User: The target is a DUF2958 domain-containing protein from Bacteroidales.

Target sequence: SKYLHYIKISFIFAPKKSKQQLNNTAMKLLTKAIEKQLAKYPIYSQDGKGGKAQVICKFFNPCGSQTWYILEGEKQDDDYILFALLDNMGEREYGYVSLNELQRVRTRPFGLGIERDMYFTPCKVSEIN

Starting minibinder sequence: MTPEQERALNVKMIKAIGRINLVKAGYTPEEAHRLVDEAMKDIPDDVVDALFAYMEEHWEELQ

Co-folded model of the target and the binder:
């Protein structure tokens, strides 16, 4: 019955809450725990590993098909430079991306930002499939 | 983009908004992910379409 589904999705119409509470729990792309792990994998540290390279965390665009599998990272000035495997509709390519640039992304129609996948378990590039 | 791909993307956006609302209501992000995924697990296509249209029309009110 469709009535049961409406009950299950009623959370979308929940009463509005303080923005201060949301800001205090805003979803960070890099947590302190992930930064500690990335310290083990500075830029270039996994060169030559190919499919054996470790994936530390995963980001995704909830308003698109882009997924970033983060392999390496390094502080640079007031930013983090990340080396990632970008997957977009099955097309994969390696590249560098600024954490600050990722955190500024907002995608229409709802202005949603990039999220970190909470279900992701660290794995090798070859195991992403 | 096919209609099936478009609907899958719309489901992703509905889930993201649901997570935001649950966190605002006091759930942890981990709880919000679990609850949203369960709520959307078997949702009929026509309900997805109606919900997405409602959200687009009323987005300013829902924030």
């Amino acid at each position: 019955s469709k009535y049961l589904h409406y009950i299950k999705i009623s959370f979308i119409f929940a009463p509005k809450k303080s923005k201060q509470q949301l800001n205090n729990t805003a979803m960070k792309l890099l947590t302190k725990a992930i930064e500690k792990q990335l310290a083990k994998y500075p830029i270039y540290s996994q060169d030559g590993k190919g499919g054996k390279a470790q994936v530390i965390c995963k980001f995704f665009n909830p308003c698109g098909s882009q997924t970033w599998y983060i392999l390496e990272g390094e502080k640079q000035d007031d930013d983090y430079i990340l080396f990632a495997l970008l997957d977009n509709m099955g097309e994969r390519e390696y590249g560098y991306v600024s954490l600050n640039e990722l955190q500024r992304v907002r995608t229409r129609p709802f202005g949603l930002g990039i999220e970190r996948d909470m279900y992701f378990t660290p794995c090798k590039v070859s195991e992403i499939n | 983009m096919t209609p099936e791909q478009e609907r899958a993307l719309n489901v992703k956006m509905i889930k993201a908004i649901g997570r935001i609302n649950l966190v605002k209501a006091g759930y942890t992000p981990e709880e919000a992910h679990r609850l949203v995924d369960e709520a959307m697990k078997d949702i009929p296509d026509d309900v997805v379409d109606a919900l997405f249209a409602y959200m687009e029309e009323h987005w300013e009110e829902l924030q």

All structures and binding outcomes here are computed predictions, not measurements.

Claim: a variant with the binder swaps R19->P and K24->V binds about as well as the starting design, our baseline. True or false?

Model: False; it is predicted to bind far worse. In the baseline's first helix, R19 forms a salt bridge with target E115, and K24 rests against target K17 and L22. The variant cannot be placed reliably. Proline may disrupt the helix, but the two swaps are not separated.

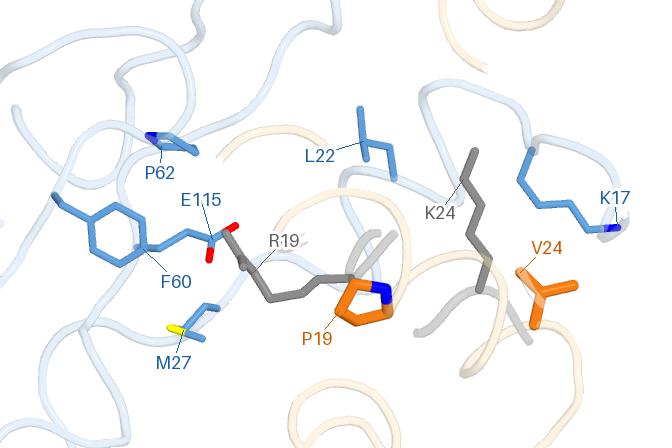
Binder swaps R19->P and K24->V near target K17, L22 and E115, with old side chains gray, new ones orange and target residues blue. Throughout, dashed lines are the polar contacts of just the one model drawn; a bond that most other predictions lack is treated as absent in the text.

User: What is your best estimate: does A16->L with I20->P strengthen, weaken or preserve binding?

Model: Weakens it greatly, by this prediction. Binder A16 sits against target P62 and L112, and binder I20 against target L22. No dependable bound arrangement emerges afterward. Proline could break the first helix, leucine could crowd a small space, or both.

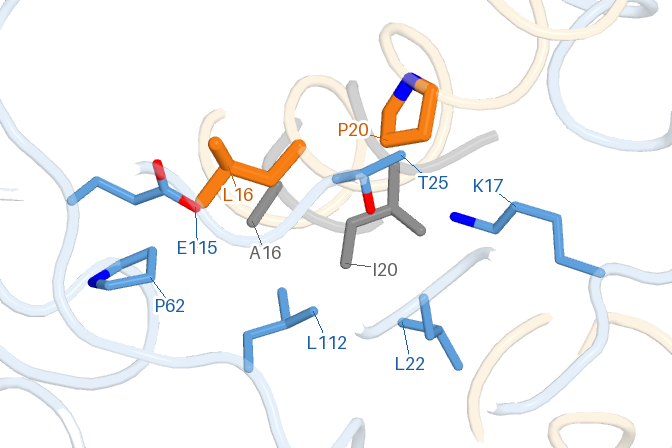
Binder swaps A16->L and I20->P near target L22, P62 and L112.

User: What verdict would you give G26->S with D46->A?

Model: Unfavourable; predicted binding drops sharply. Binder G26, in a loop, has no lasting target contact, and D46, in the third helix, only grazes target K2. The variant's placement is uncertain, and these sparse contacts do not explain the loss.

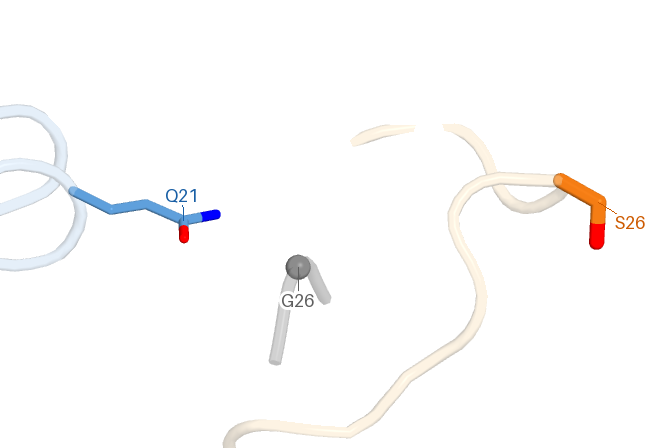
Binder swap G26->S near target Q21, with the variant overlaid on the baseline's pose.

User: True or false: K12->M with H33->Y would cost some binding.

Model: True, predicted binding falls. Binder K12 hydrogen-bonds to the backbone of target N61 and G64 and touches P62. Binder H33, in the second helix, lies against target M118 and Y119. Methionine cannot supply lysine's hydrogen bonds, and tyrosine needs more room than histidine. Either could matter, though the variant's position is unresolved.

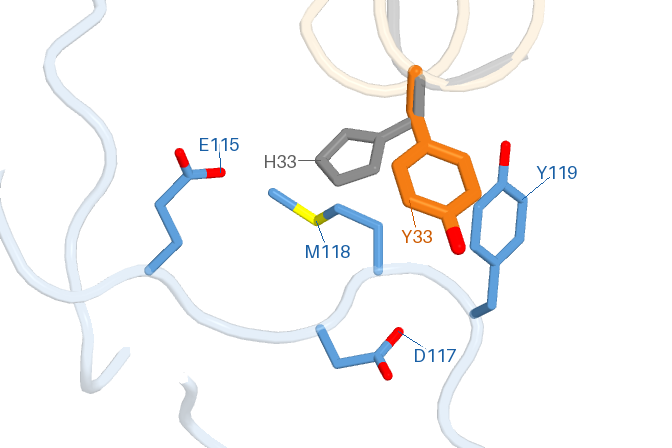
Binder swap H33->Y near target M118 and Y119, with the variant overlaid on the baseline's pose.

User: Could F52->K give the binder a tighter hold?

Model: No, a looser hold is predicted. F52, in the binder's third helix, leans on target F110, and the variant has no clear docking position. Replacing an aromatic ring with a charged side chain probably spoils the nonpolar cover around F110.

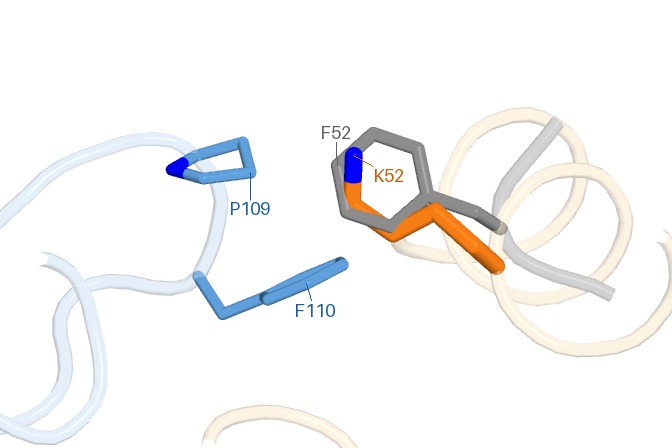
Binder swap F52->K near target P109 and F110.

User: Would you expect R19->E to destabilise the complex?

Model: No, predicted stability stays about the same. The salt bridge to target E115 disappears, as do binder A16's contact with target P62, binder H33's with target M118, and binder D37's hydrogen bond to target Y119. Tolerance of a reversed charge suggests that the bridge is dispensable here.

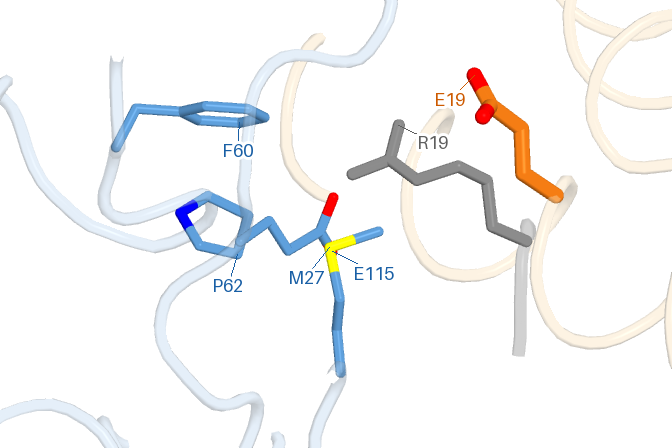
Binder swap R19->E near target M27, P62 and E115.

User: Claim: the variant with G18->I and H33->N and the baseline bind about equally. True or false?

Model: True, about equally in the prediction. G18, in the binder's first helix, brushes target I12, while isoleucine finds no consistent partner. Binder N33 keeps target Y119 but not M118. The binder shifts, and its L51 trades target I9 for I7. The changes may offset each other.

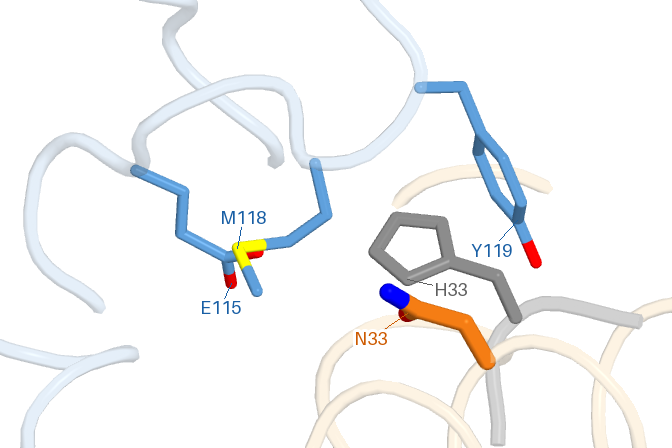
Binder swap H33->N near target E115, M118 and Y119.

User: By your best estimate, does R19->K with D46->R strengthen, weaken or preserve binding?

Model: Weakens it, as modelled, with no trustworthy placement. Lysine keeps the charge that pairs with target E115, whereas arginine at binder position 46 brings a positive charge toward target K2. Repulsion there is plausible, but that swap is not isolated.

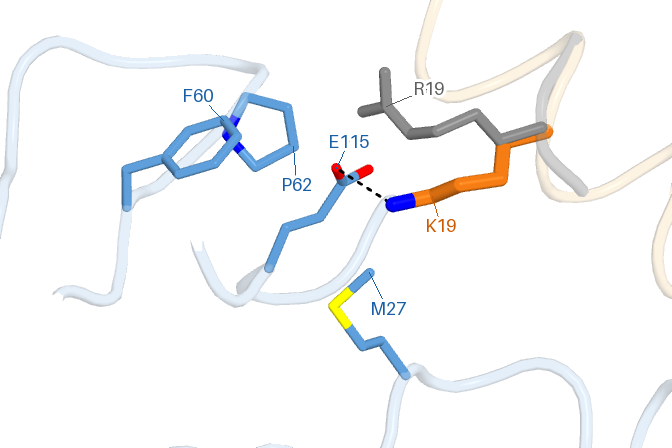
Binder swap R19->K near target M27, P62 and E115.

User: What is your verdict on L51->I?

Model: Neutral; predicted binding is flat. From the binder's third helix, both side chains nestle against target I9 and F13. This nonpolar patch apparently accepts either branching pattern. The starting design remains the baseline.

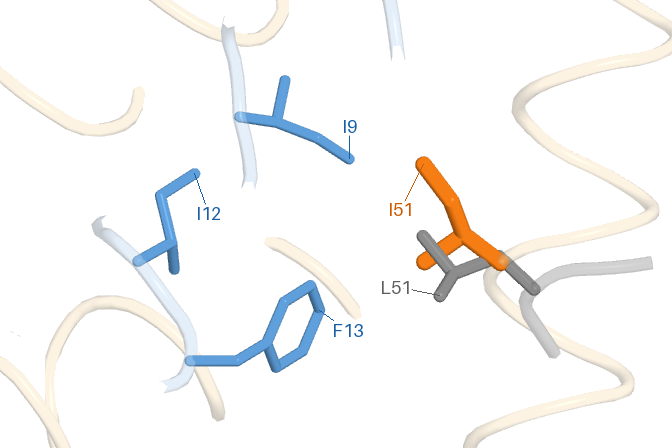
Binder swap L51->I near target I9, I12 and F13.

User: True or false: I20->K would cost the binder some binding.

Model: False; it gains predicted binding and becomes the baseline. Binder I20 contacts target L22, whereas lysine only skims target M27. Nearby, binder R19 and V23 gain contact with target M27 and binder L22 reaches target P15, although binder K24 leaves target L22. The benefit may come from neighbours settling around the flexible lysine.

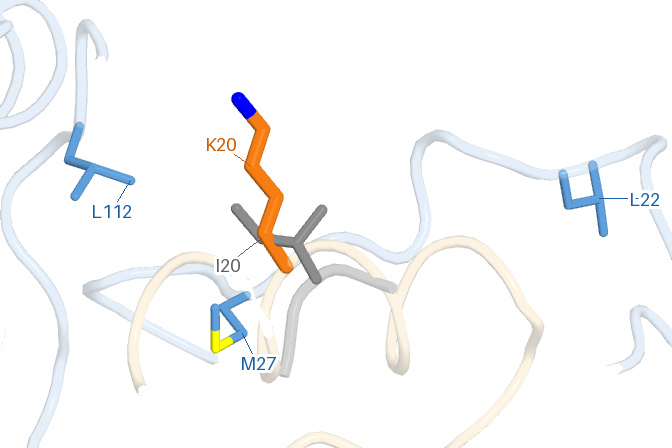
Binder swap I20->K near target L22, M27 and L112.

User: Could E30->A tighten the hold?

Model: No, the modelled hold is looser. E30, in the binder's second helix, grazes target M118, and alanine grazes both M118 and Y119. Binder K20 gains target L112, but binder A16, R19 and L22 lose target L112, M27 and P15, respectively. Those indirect losses may explain the decline.

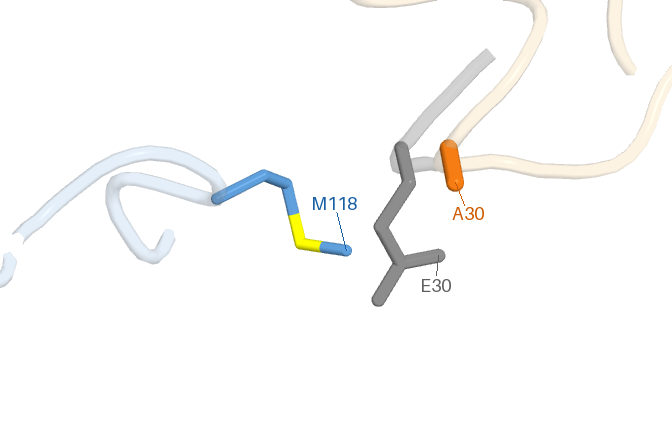
Binder swap E30->A near target M118.

User: Would you expect Q5->E with N21->F to destabilise the complex?

Model: No, it is predicted to be stabilised, and both swaps join the baseline. Both lie in the binder's first helix, where position 5 has no regular target contact before or after. Binder N21 lightly touches target I12, F13 and P15, while phenylalanine settles onto I12, a suitable nonpolar partner.

The binder also shifts to engage target K17, through a backbone hydrogen bond from binder A25, packing from Y27 and a salt bridge from E31. The ring may encourage this fit, but neither swap is tested alone.

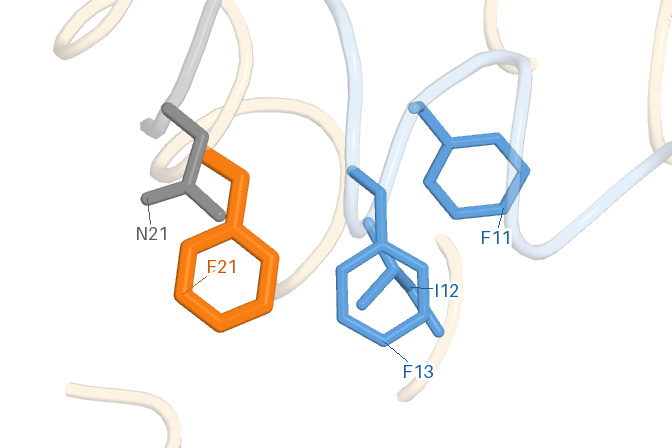
Binder swap N21->F near target F11, I12 and F13.

User: Claim: the variant with E31->R and I43->A binds about as well as this baseline. True or false?

Model: False; predicted binding is far worse. Reversing binder E31's charge removes its salt bridge with target K17, and shortening the binder's loop residue I43 removes packing against target Y3 and I7. The binder moves, and its F21 and L22 lose target I12 and F11. Either swap could be responsible.

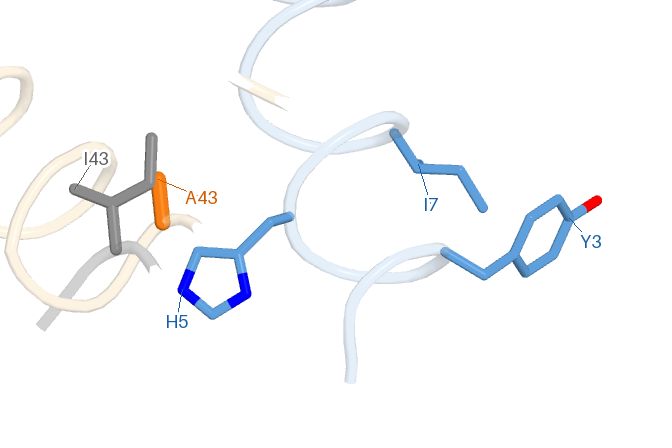
Binder swap I43->A near target Y3, H5 and I7.

User: Would you estimate that M13->Q with E30->A strengthens, weakens or preserves binding?

Model: Strengthens it, by this prediction, so both swaps enter the baseline. In the binder's first helix, Q13 keeps methionine's contacts with target C63 and L112 but drops F110. Binder E30 lies against target M118, which alanine scarcely reaches, and binder L62 loses target F13.

These losses do not explain the gain. E30->A alone is unfavourable on an earlier baseline, but the fit has since changed, so M13->Q cannot take sole credit.

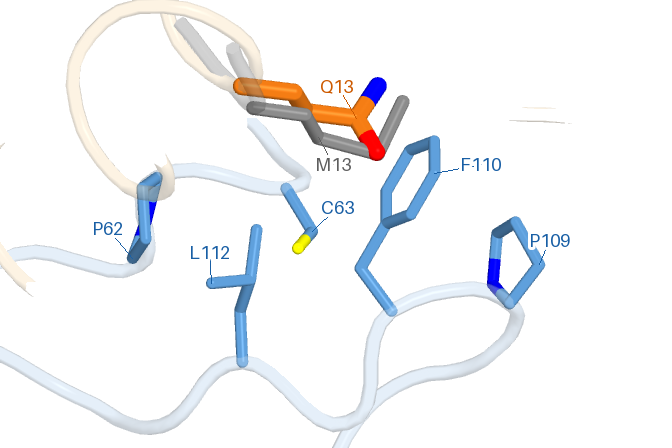
Binder swap M13->Q near target C63, F110 and L112.

User: How would you judge F52->Y?

Model: Neutral; computed binding is level, and the baseline keeps F52. Tyrosine still rests on target F110, though binder I14 loses target F11. Set beside the lysine result, this suggests that the ring matters and an added hydroxyl is tolerated.

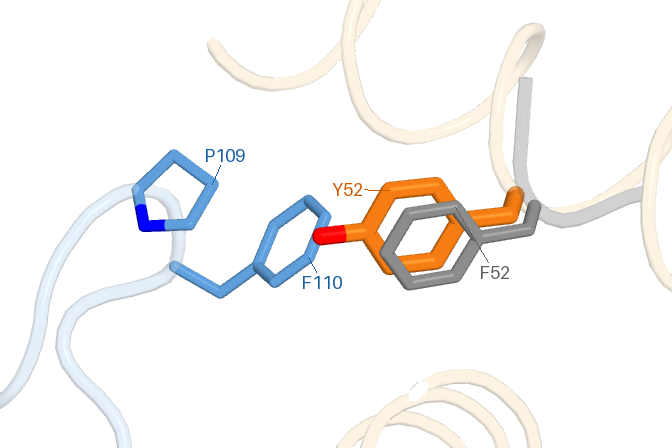
Binder swap F52->Y near target P109 and F110.

User: True or false: I14->V with A16->I would sacrifice some binding.

Model: True, and the predicted loss is large. In the binder's first helix, the shorter V14 loses target F11, while the bulkier I16 keeps target P62 and L112 and adds E115. The binder repositions, gaining hydrogen bonds to target Q21 and T25, but its K12 lets go of target N61, P62 and G64. Lost packing, crowding or both may displace the helix.

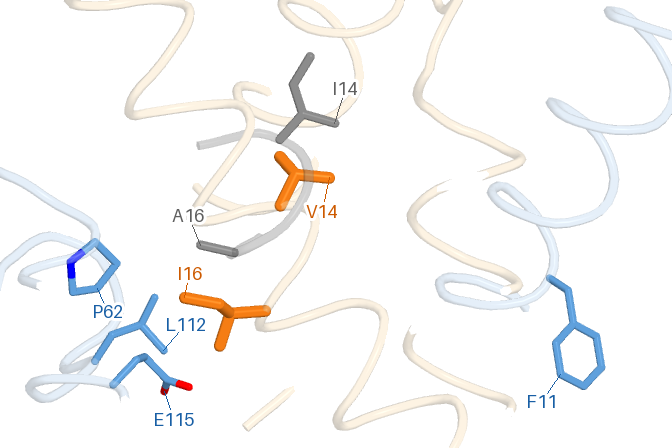
Binder swaps I14->V and A16->I near target F11, P62, L112 and E115.

User: Could G18->I alone give a tighter hold?

Model: No, a much looser hold is predicted. Binder G18 just brushes target F11. Isoleucine reaches target F13, but binder I14 and F21 lose target F11 and I12, and binder A25 loses its backbone bond to target K17. This swap is tolerated alongside H33->N in the starting design, so the present fit may leave less room for bulk.

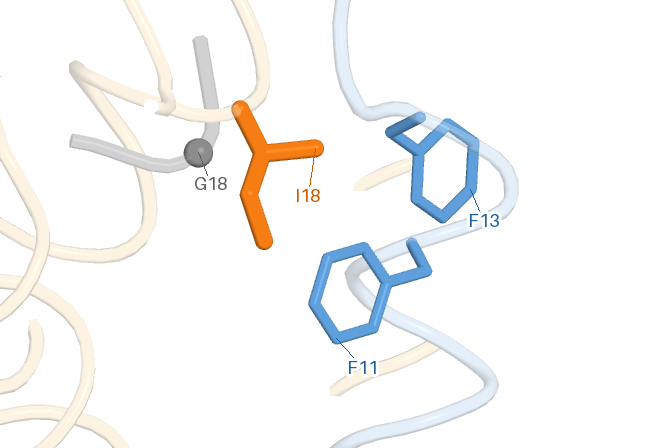
Binder swap G18->I near target F11 and F13.

User: Which design comes out best, and what does this target want from a binder?

Model: The best design carries Q5->E, M13->Q, I20->K, N21->F and E30->A. It is predicted to bind far better than the start, with a confidently modelled interface.

Final sequence: MTPEEERALNVKQIKAIGRKFLVKAGYTPAEAHRLVDEAMKDIPDDVVDALFAYMEEHWEELQ

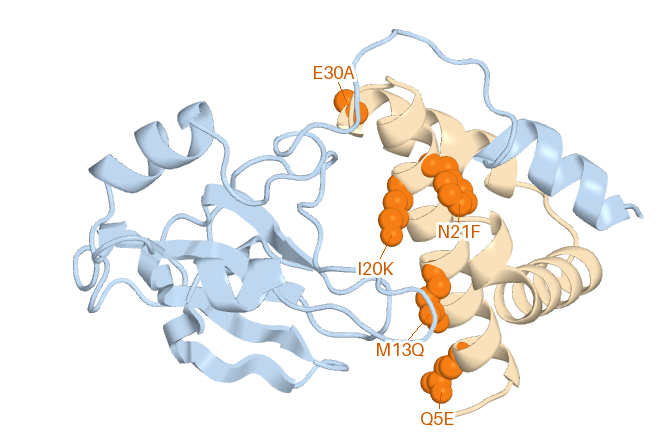
The whole final complex, with the target pale blue, the binder pale orange and side chains that differ from the start as orange spheres.

The predictions favour a continuous first helix with L9, Q13, a small A16 and I17 against the target's P62 to G64 and F110 to L112 loops, and with binder K12 donating hydrogen bonds to the target backbone. They prefer lysine to isoleucine at binder position 20.

Nonpolar target patches are matched in kind. Binder I14, V36 and M55 cover target F11, binder F21 meets target I12, and binder I43, V47 and L51 line target Y3, Y6 and I7. Target F110 is covered by binder residues including M55, W59 and an aromatic ring at 52.

Among polar contacts, the favoured design pairs acidic E31 and D46 with target K17 and K2, and sets H33 and D37 against target Y119. Binder R19's bridge to target E115 appears optional, at least in the starting design.

The predictions argue against lysine at binder position 52 and, in the final fit, bulk at 18. Less certainly, since these swaps come in pairs, they discourage first-helix prolines, enlarging A16, trimming I14 or I43, replacing K12 or G26, and removing the negative charge at 31 or 46.